# Mutating a minibinder against an Rrf2 family regulator

The target was an Rrf2 family transcriptional regulator from a Hydrogenedentes bacterium, possibly represented here by a single domain.

Target sequence: MNFYSGDQMEYSLYSIWFPNFRRIAEMFSNTTIVAIQCVLLIAKIQKDKPIPHETLSQHIDISASYLSKILTTLVKSGILIAHRGPSGGFTLSTPPELITLLDIVEACEGKILGDYCSDTNDLEKVCNYHRAMLEVRTSLIKTLKKWDVKRLLEKPLPHKDIYDKVNCKMKCLNTERKNYITPTRNFK

The site combined helical residues (Ser77, Asp103, Glu106, Lys145), strand residues such as Ile81, and loop residues including Gly78, Ser93, Thr94 and Lys111.

Starting binder: ESLLARIFRAFEDLDADGGERHLRELARQDPQRARAVIRQLQIRYGGPELPRLRAVLERVMADLNA

Backbone model:
């Protein structure tokens, strides 16, 4: 599905054709996308100090209460540690190479399960729908495990030649530019 | 290989005894981090299909909270 990023499909046309396919076309919920942004941003900025909520809020353009809910989810899932006090904030619980996209996705979406029984691995006796769903689940898990936070941060932003021409979801990771979001300019 | 890496590899390899040994070592060194790591592992390994690994996670967490 994600291999069609180069093909133009207007959002309105896509909605007409697949009104209930938003979940498939937008593989992860907005909560999951923001959680990925939070984890990557913390990993990118963190040296030995917790990252305050306010610092994350400066880079991620969502309400403070929504950001707090996402950070709470990440703490409850063990991906982040919350630190209290005036020097407090959030840190990764483990090094970036031990945190995968799978970890973040399952923290937000729940464990990835197939729409097939898990009672047998005898592929000769299961129906082909079971086989197909097992392949989808296996491929998804394998791919999400491969992409850990350290690997994602090897190229966190689009190439500078196209940066201003694309609407990358990870532009909030640009900690060396002012990340002013100017919605009124986008309307004109 | 770091202690954290040994913990994650033991759970990936379904090695409950090794996983428990490494987790308890982390719990001695850094209880707050041990709690976070257990929560992370519970998402993937805390289900009924992996009862030995689930028991390790529940047992070490219970001891940390005692």
């Amino acid at each position: 599905m994600n291999f069609y990023s180069g093909d133009q499909m207007e959002y309105s046309l896509y909605s007409i054709w697949f009104p209930n396919f938003r979940r498939i076309a937008e593989m992860f919920s907005n909560t999951t996308i923001v959680a990925i942004q939070c984890v990557l941003l913390i990993a990118k900025i963190q040296k030995d100090k917790p990252i305050p909520h306010e610092t994350l809020s400066q880079h991620i353009d969502i309400s403070a209460s929504y950001l707090s809910k996402i950070l709470t989810t990440l703490v409850k899932s063990g991906i982040l540690i919350a630190h209290r006090g005036p020097s407090g904030g959030f840190t990764l619980s483990t090094p970036p190479e031990l945190i995968t996209l799978l970890d973040i996705v399952e923290a937000c979406e729940g464990k990835i399960l197939g729409d097939y029984c898990s009672d047998t691995n005898d592929l000769e006796k299961v129906c082909n729908y079971h086989r197909a769903m097992l392949e989808v689940r296996t491929s998804l898990i394998k791919t999400l495990k491969k992409w850990d936070v350290k690997r994602l941060l090897e190229k966190p932003l689009p190439h500078k030649d196209i940066y201003d021409k694309v609407n990358c979801k990870m532009k909030c990771l640009n900690t060396e530019r002012k990340n002013y979001i100017t919605p009124t300019r986008n309307f004109k | 290989e770091s202690l954290l890496a040994r913990i994650f590899r033991a759970f990936e390899d379904l090695d409950a005894d090794g996983g428990e040994r490494h987790l308890r070592e982390l719990a001695r060194q850094d209880p707050q981090r041990a709690r976070a790591v257990i929560r992370q592992l519970q998402i993937r390994y805390g289900g009924p299909e992996l009862p030995r690994l689930r028991a390790v996670l529940e047992r070490v967490m219970a001891d940390l909270n005692a």

The binder had 66 residues, so every higher residue number below belongs to the target. Its third helix lay across the site, presenting Gln32, Arg33, Ala36, Arg39, Gln40, Ile43 and Arg44, while its first helix contributed Leu4, Phe8 and Glu12. None of these binders was made or assayed, and all structures and outcomes are computed predictions.

## 1. R33Y + I43L + R44Q

The first candidate, R33Y + I43L + R44Q, scored far below the starting design, which remained the current lead. Arg33 had hydrogen-bonded to the backbone of target Leu92 and Ser93, Ile43 had rested on Ser77, Glu106 and Ala107, and Arg44 had paired with Glu106. With all three replaced, no reliable binding mode emerged, and the damage could not be assigned to any one mutation.

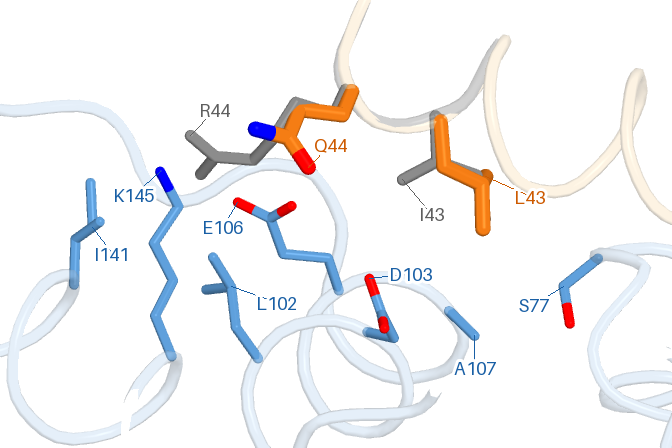
R44Q and I43L, laid onto the earlier pose near target Ser77, Glu106 and Ala107, with old side chains gray, new ones orange and target residues blue. Here and below, any dashes link polar atoms that lie close in one sampled model; the text follows the consensus of the predictions, so the two can differ.

## 2. Y45Q

Y45Q scored above the start and became the current lead. Neither tyrosine nor glutamine at this helix 3 position held a steady target contact, so the effect was probably indirect. Nearby, binder Gln40 and Arg44 gained hydrogen bonds to the backbone of target Leu98, and Arg44 no longer sat close to the like charge of Lys145, although Glu49 lost its salt bridge with Lys111.

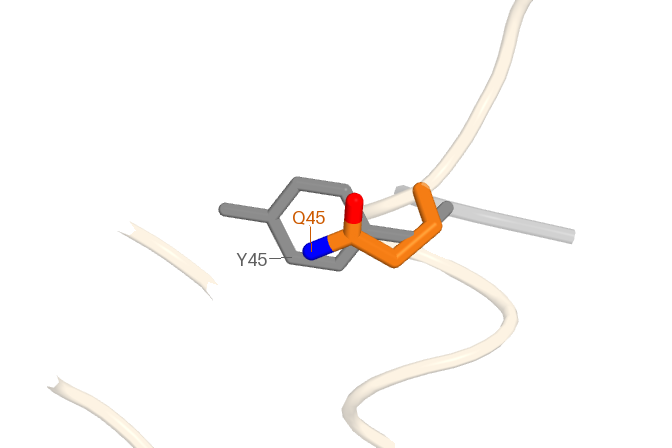
Y45Q, with no target residue near enough to draw.

## 3. Q40R

With Q40R, the candidate scored above the current lead and replaced it. Gln40 had hydrogen-bonded to target Asp103 and the Leu98 backbone. Arginine kept the Leu98 bond and the main-chain bond to Ser77, formed a salt bridge with Asp103, hydrogen-bonded to Ser93 and Thr94, and lay against Gly78 and Ile79. The longer side chain seemed to fill this part of the site more completely.

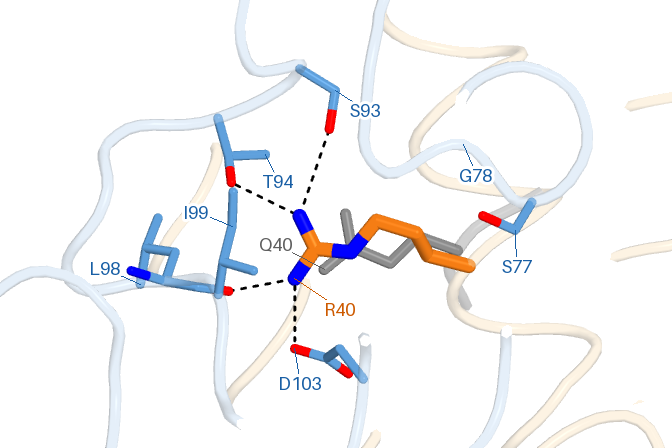
Q40R among target Ser77, Gly78, Ser93, Thr94, Leu98 and Asp103.

## 4. R39T + I43N + R44Y

The helix 3 combination R39T + I43N + R44Y scored below the current lead. Position 39 shifted from target Lys76 to Ser77 and Gly78, and Asn43 only grazed the surface that isoleucine had covered. Tyr44 hydrogen-bonded to Lys145 but gave up the salt bridge with Asp103, and binder Arg40 lost its main-chain bond to Ser77. Any of these changes could have contributed.

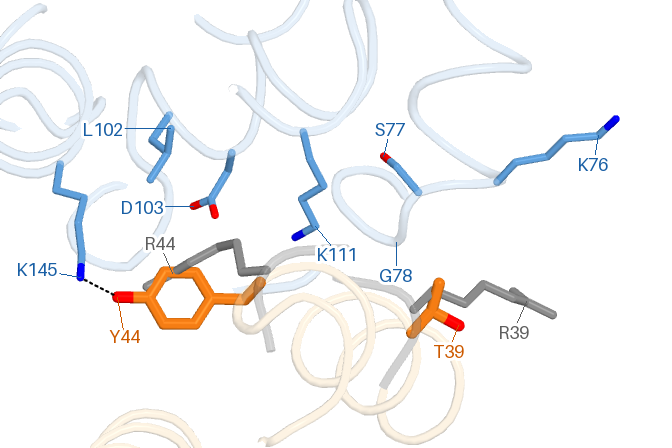
R44Y and R39T near target Lys76, Ser77, Asp103 and Lys145.

## 5. R40Y

R40Y scored about level with the current lead, and arginine stayed. Tyrosine kept the main-chain bond to target Ser77, traded the Asp103 salt bridge for a hydrogen bond, and lay against Gly78, Ile79, Thr94 and Ile99. A positive charge was apparently dispensable here when a large side chain covered the surface.

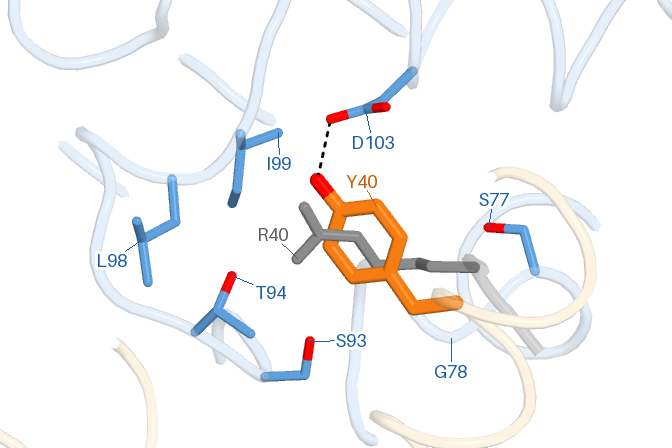
R40Y beside target Gly78, Thr94, Ile99 and Asp103.

## 6. A36G

A36G put the candidate far below the current lead. The alanine methyl group in helix 3 had sat against target Gly78 and Ile81, whereas glycine only brushed Ser77 and Gly78. Binder Arg33 also lost its packing on Ile81. The likely cost was a gap in a close-fitting patch, perhaps compounded by glycine's tendency to destabilize helices.

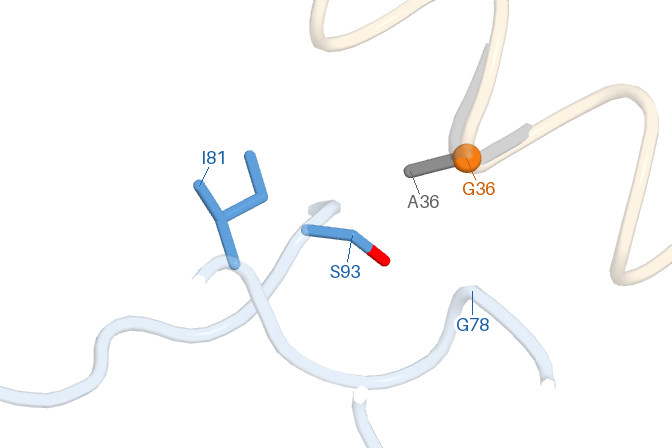
A36G facing target Gly78, Ile81 and Ser93.

## 7. A5M

A5M, in helix 1, scored much the same as the current lead and was not kept. Alanine had hardly reached target Leu98, while methionine packed against it, as did binder Leu4. Arg44 meanwhile switched its salt bridge from Asp103 to Glu106. The added hydrophobic contact brought no net predicted benefit.

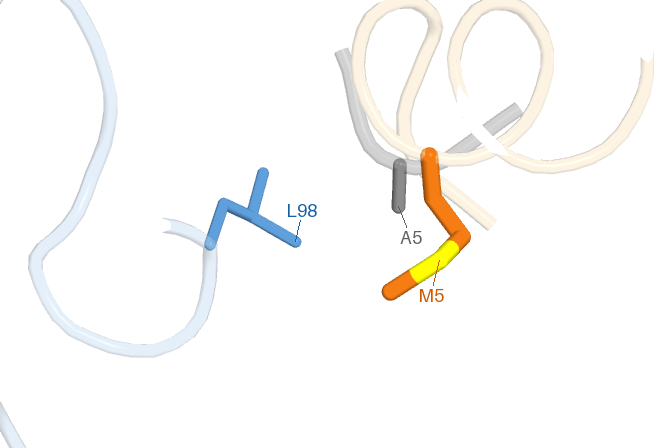
A5M next to target Leu98.

## 8. A5L + I43W + E49Y

Together, A5L + I43W + E49Y scored below the current lead. Leu5 reached target Leu98 no better than alanine had, and Trp43 lay on Glu106 and Ala107 but left Ser77. Tyr49, in a binder loop, lost the salt bridge to Lys111, and the one between binder Glu12 and target Lys145 also disappeared. Weaker charge pairing was a plausible cause, though no mutation was isolated.

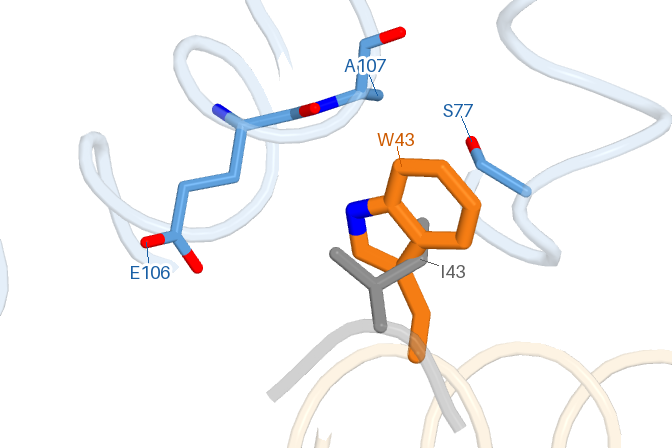
I43W near target Ser77, Glu106 and Ala107.

## 9. L50Y

L50Y scored on a par with the current lead, which stood. Leucine at this loop position had made no lasting target contact, and tyrosine just skimmed Lys111. The position seemed too peripheral for an aromatic ring to add much.

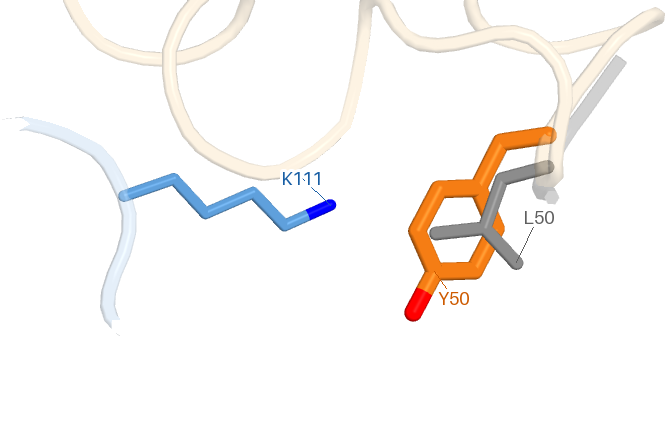
L50Y near target Lys111.

## 10. R35E

The charge reversal R35E scored above the current lead and was carried forward. Neither residue at this helix 3 position engaged the target steadily, so contacts did not explain the gain. One possibility was that glutamate eased repulsion within the binder's arginine-rich helix.

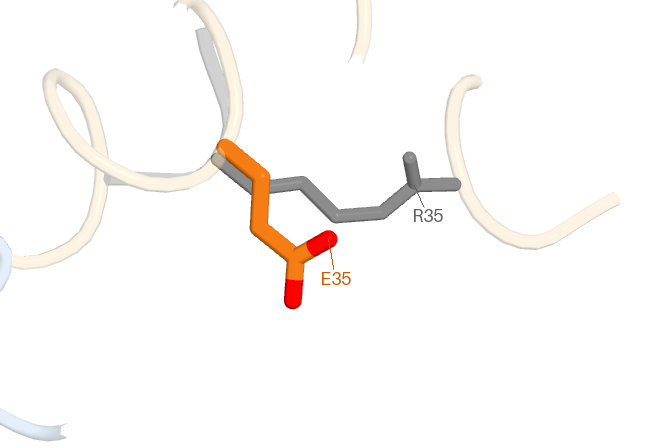
R35E, with no target residue within drawing range.

## 11. F8Q

F8Q scored below the current lead. In helix 1, Phe8 had rested on target Thr94 and Leu98. Glutamine kept Leu98 and hydrogen-bonded to its backbone, but no longer covered Thr94, and binder Arg44 swapped Asp103 for Glu106. The new polar bond apparently did not make up for the ring's fit.

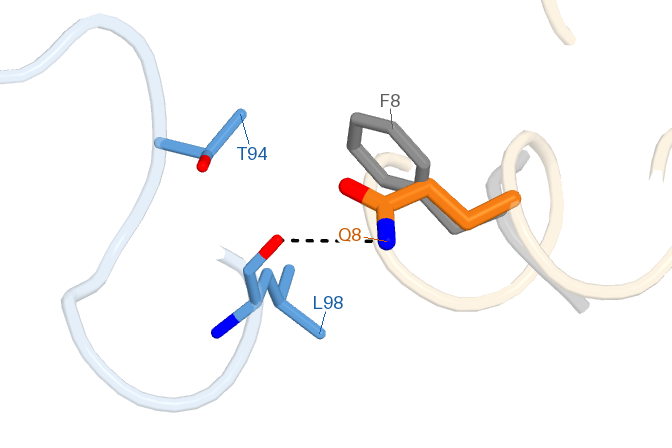
F8Q with target Thr94 and Leu98.

## 12. F8Y

The conservative mutation F8Y also scored below the current lead. Tyrosine lay on target Thr94 and Leu98 just as phenylalanine had, so the contacts left the drop unexplained. Its hydroxyl may have been poorly accommodated.

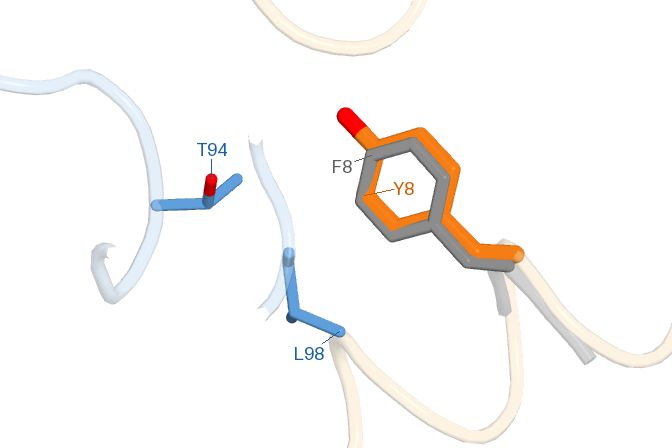
F8Y with target Thr94 and Leu98.

## 13. R44T

R44T left the candidate below the current lead. By this stage Arg44 formed a salt bridge with target Asp103, hydrogen-bonded to the Leu98 backbone, and bonded to Lys111 through its own main chain. Threonine made only glancing contact with Asp103, Glu106 and Lys111, presumably lacking both the reach and the charge for this acidic patch.

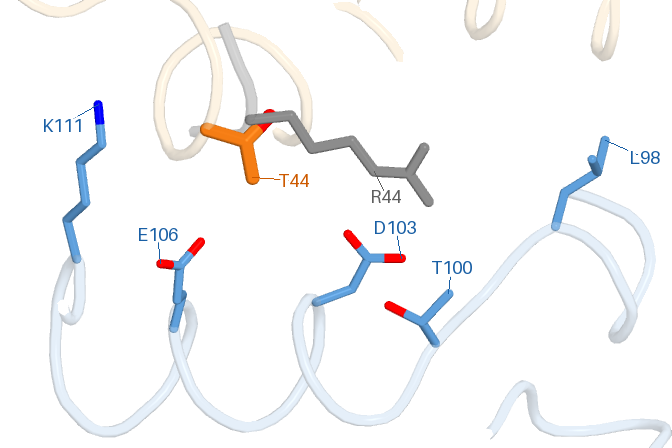
R44T near target Leu98, Asp103, Glu106 and Lys111.

## 14. L14Q + H22D + R40M

L14Q + H22D + R40M scored above the current lead and took its place, with all three mutations kept. Positions 14, in a loop, and 22, in helix 2, had no steady target contact before or after. Met40 gave up arginine's hydrogen bonds to target Thr94 and Leu98, but retained the main-chain bond to Ser77 and the packing on Gly78, Ile79 and Asp103. That suggested packing mattered more than charge at position 40, although the gain could not be credited to methionine alone.

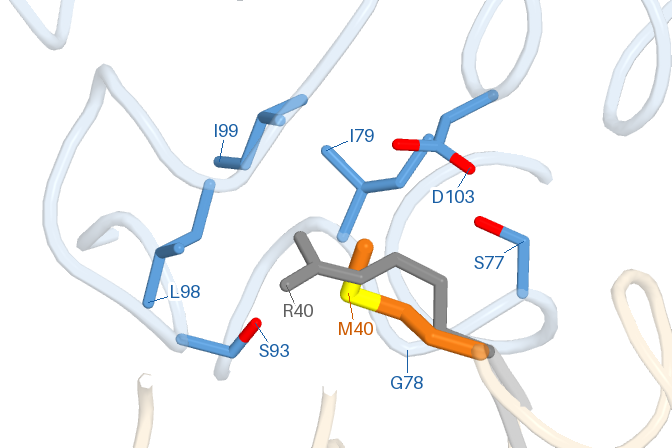
R40M among target Ser77, Gly78, Ile79 and Asp103.

## 15. R44Q

On its own, R44Q scored below the current lead. Glutamine preserved the main-chain bond to target Lys111, but offered Asp103 a neutral hydrogen bond in place of a salt bridge and lost the bond to Leu98. As with threonine, a shorter, uncharged side chain seemed a poor substitute for arginine.

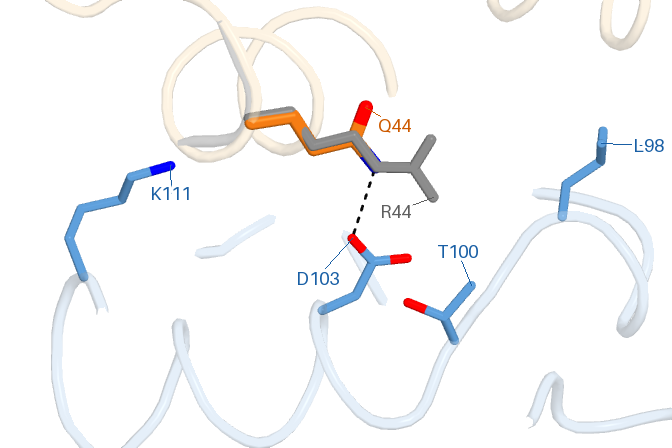
R44Q near target Leu98, Asp103 and Lys111.

## 16. F8N + A36H + R44Y

F8N + A36H + R44Y scored far below the current lead. The complex could not be modelled with confidence, so no new contacts could be read. The mutations removed the ring on target Thr94 and Leu98, put a bulky side chain where alanine had met Gly78 and Ile81, and took away the charge facing Asp103. Their separate effects remained unknown.

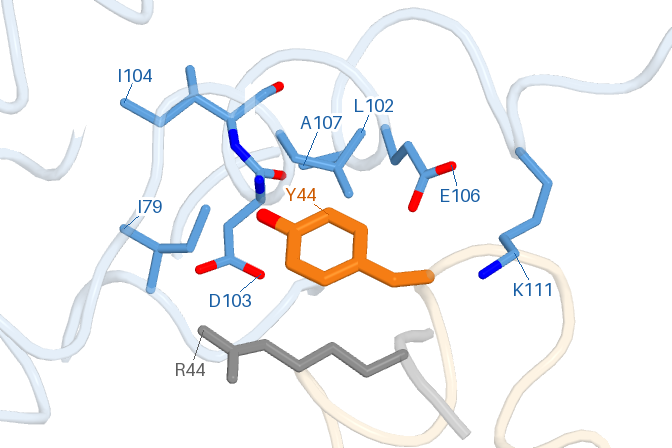
R44Y, laid onto the earlier pose near target Asp103, Glu106 and Lys111.

## 17. F8W

F8W scored below the current lead. Tryptophan kept phenylalanine's packing on target Thr94 and Leu98 and added a hydrogen bond to the Leu98 backbone, so no lost contact accounted for the result. Taken with glutamine and tyrosine, it suggested a preference for phenylalanine's particular size and wholly nonpolar ring.

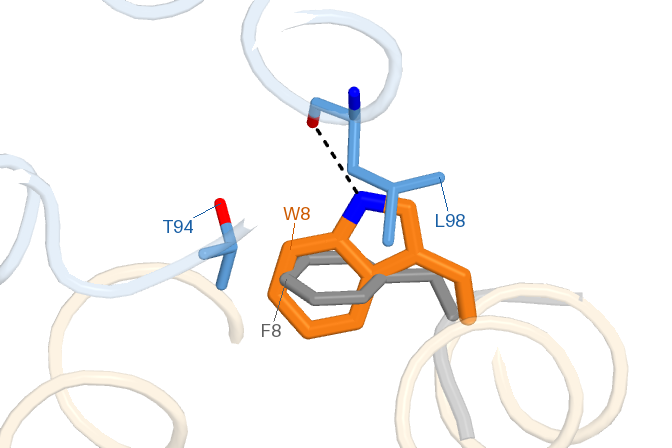
F8W with target Thr94 and Leu98.

## What the predictions favored

The best design was candidate 14, carrying L14Q + H22D + R35E + R40M + Y45Q. It scored far above the start, with a confidently predicted interface.

Final binder: ESLLARIFRAFEDQDADGGERDLRELARQDPQRAEAVIRMLQIRQGGPELPRLRAVLERVMADLNA

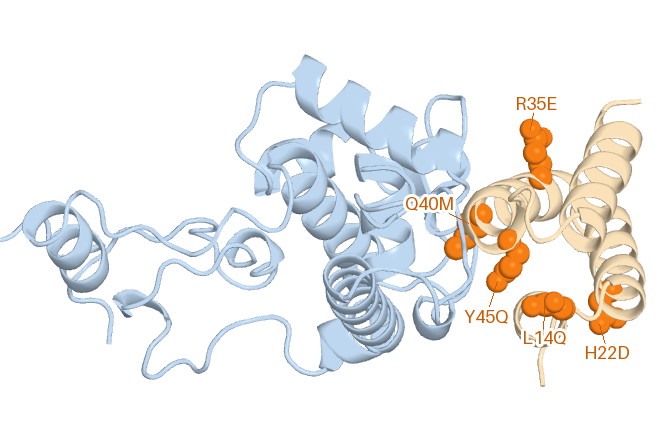
The final complex, with the target pale blue, the binder pale orange and side chains that differ from the start as orange spheres.

The predictions favored a binder that laid helix 3 closely along the target's Ser77 to Ile81 stretch. That meant alanine at position 36 against Gly78 and Ile81, a long or large side chain at 40 covering Gly78 and Ile79, and arginine at 44 to pair with Asp103. Methionine held position 40 in the best design, though arginine and tyrosine also served. In helix 1, phenylalanine was preferred at position 8, over Thr94 and Leu98.

Binder Leu4 on Thr94 and Pro95, Glu12 opposite Lys145, Gln32 and Arg33 on Ile81, Arg39 on Gly78 and Ile43 on Ser77 completed the modelled interface, though none was mutated alone. Away from the contact surface, glutamine at 45 and glutamate at 35 each improved the prediction.

The changes to avoid were glycine at 36, short or neutral replacements for Arg44, and more polar or larger replacements for Phe8. Extra bulk at peripheral positions 5 and 50 offered no predicted advantage, and every candidate that changed several contacting residues at once scored below the lead it came from.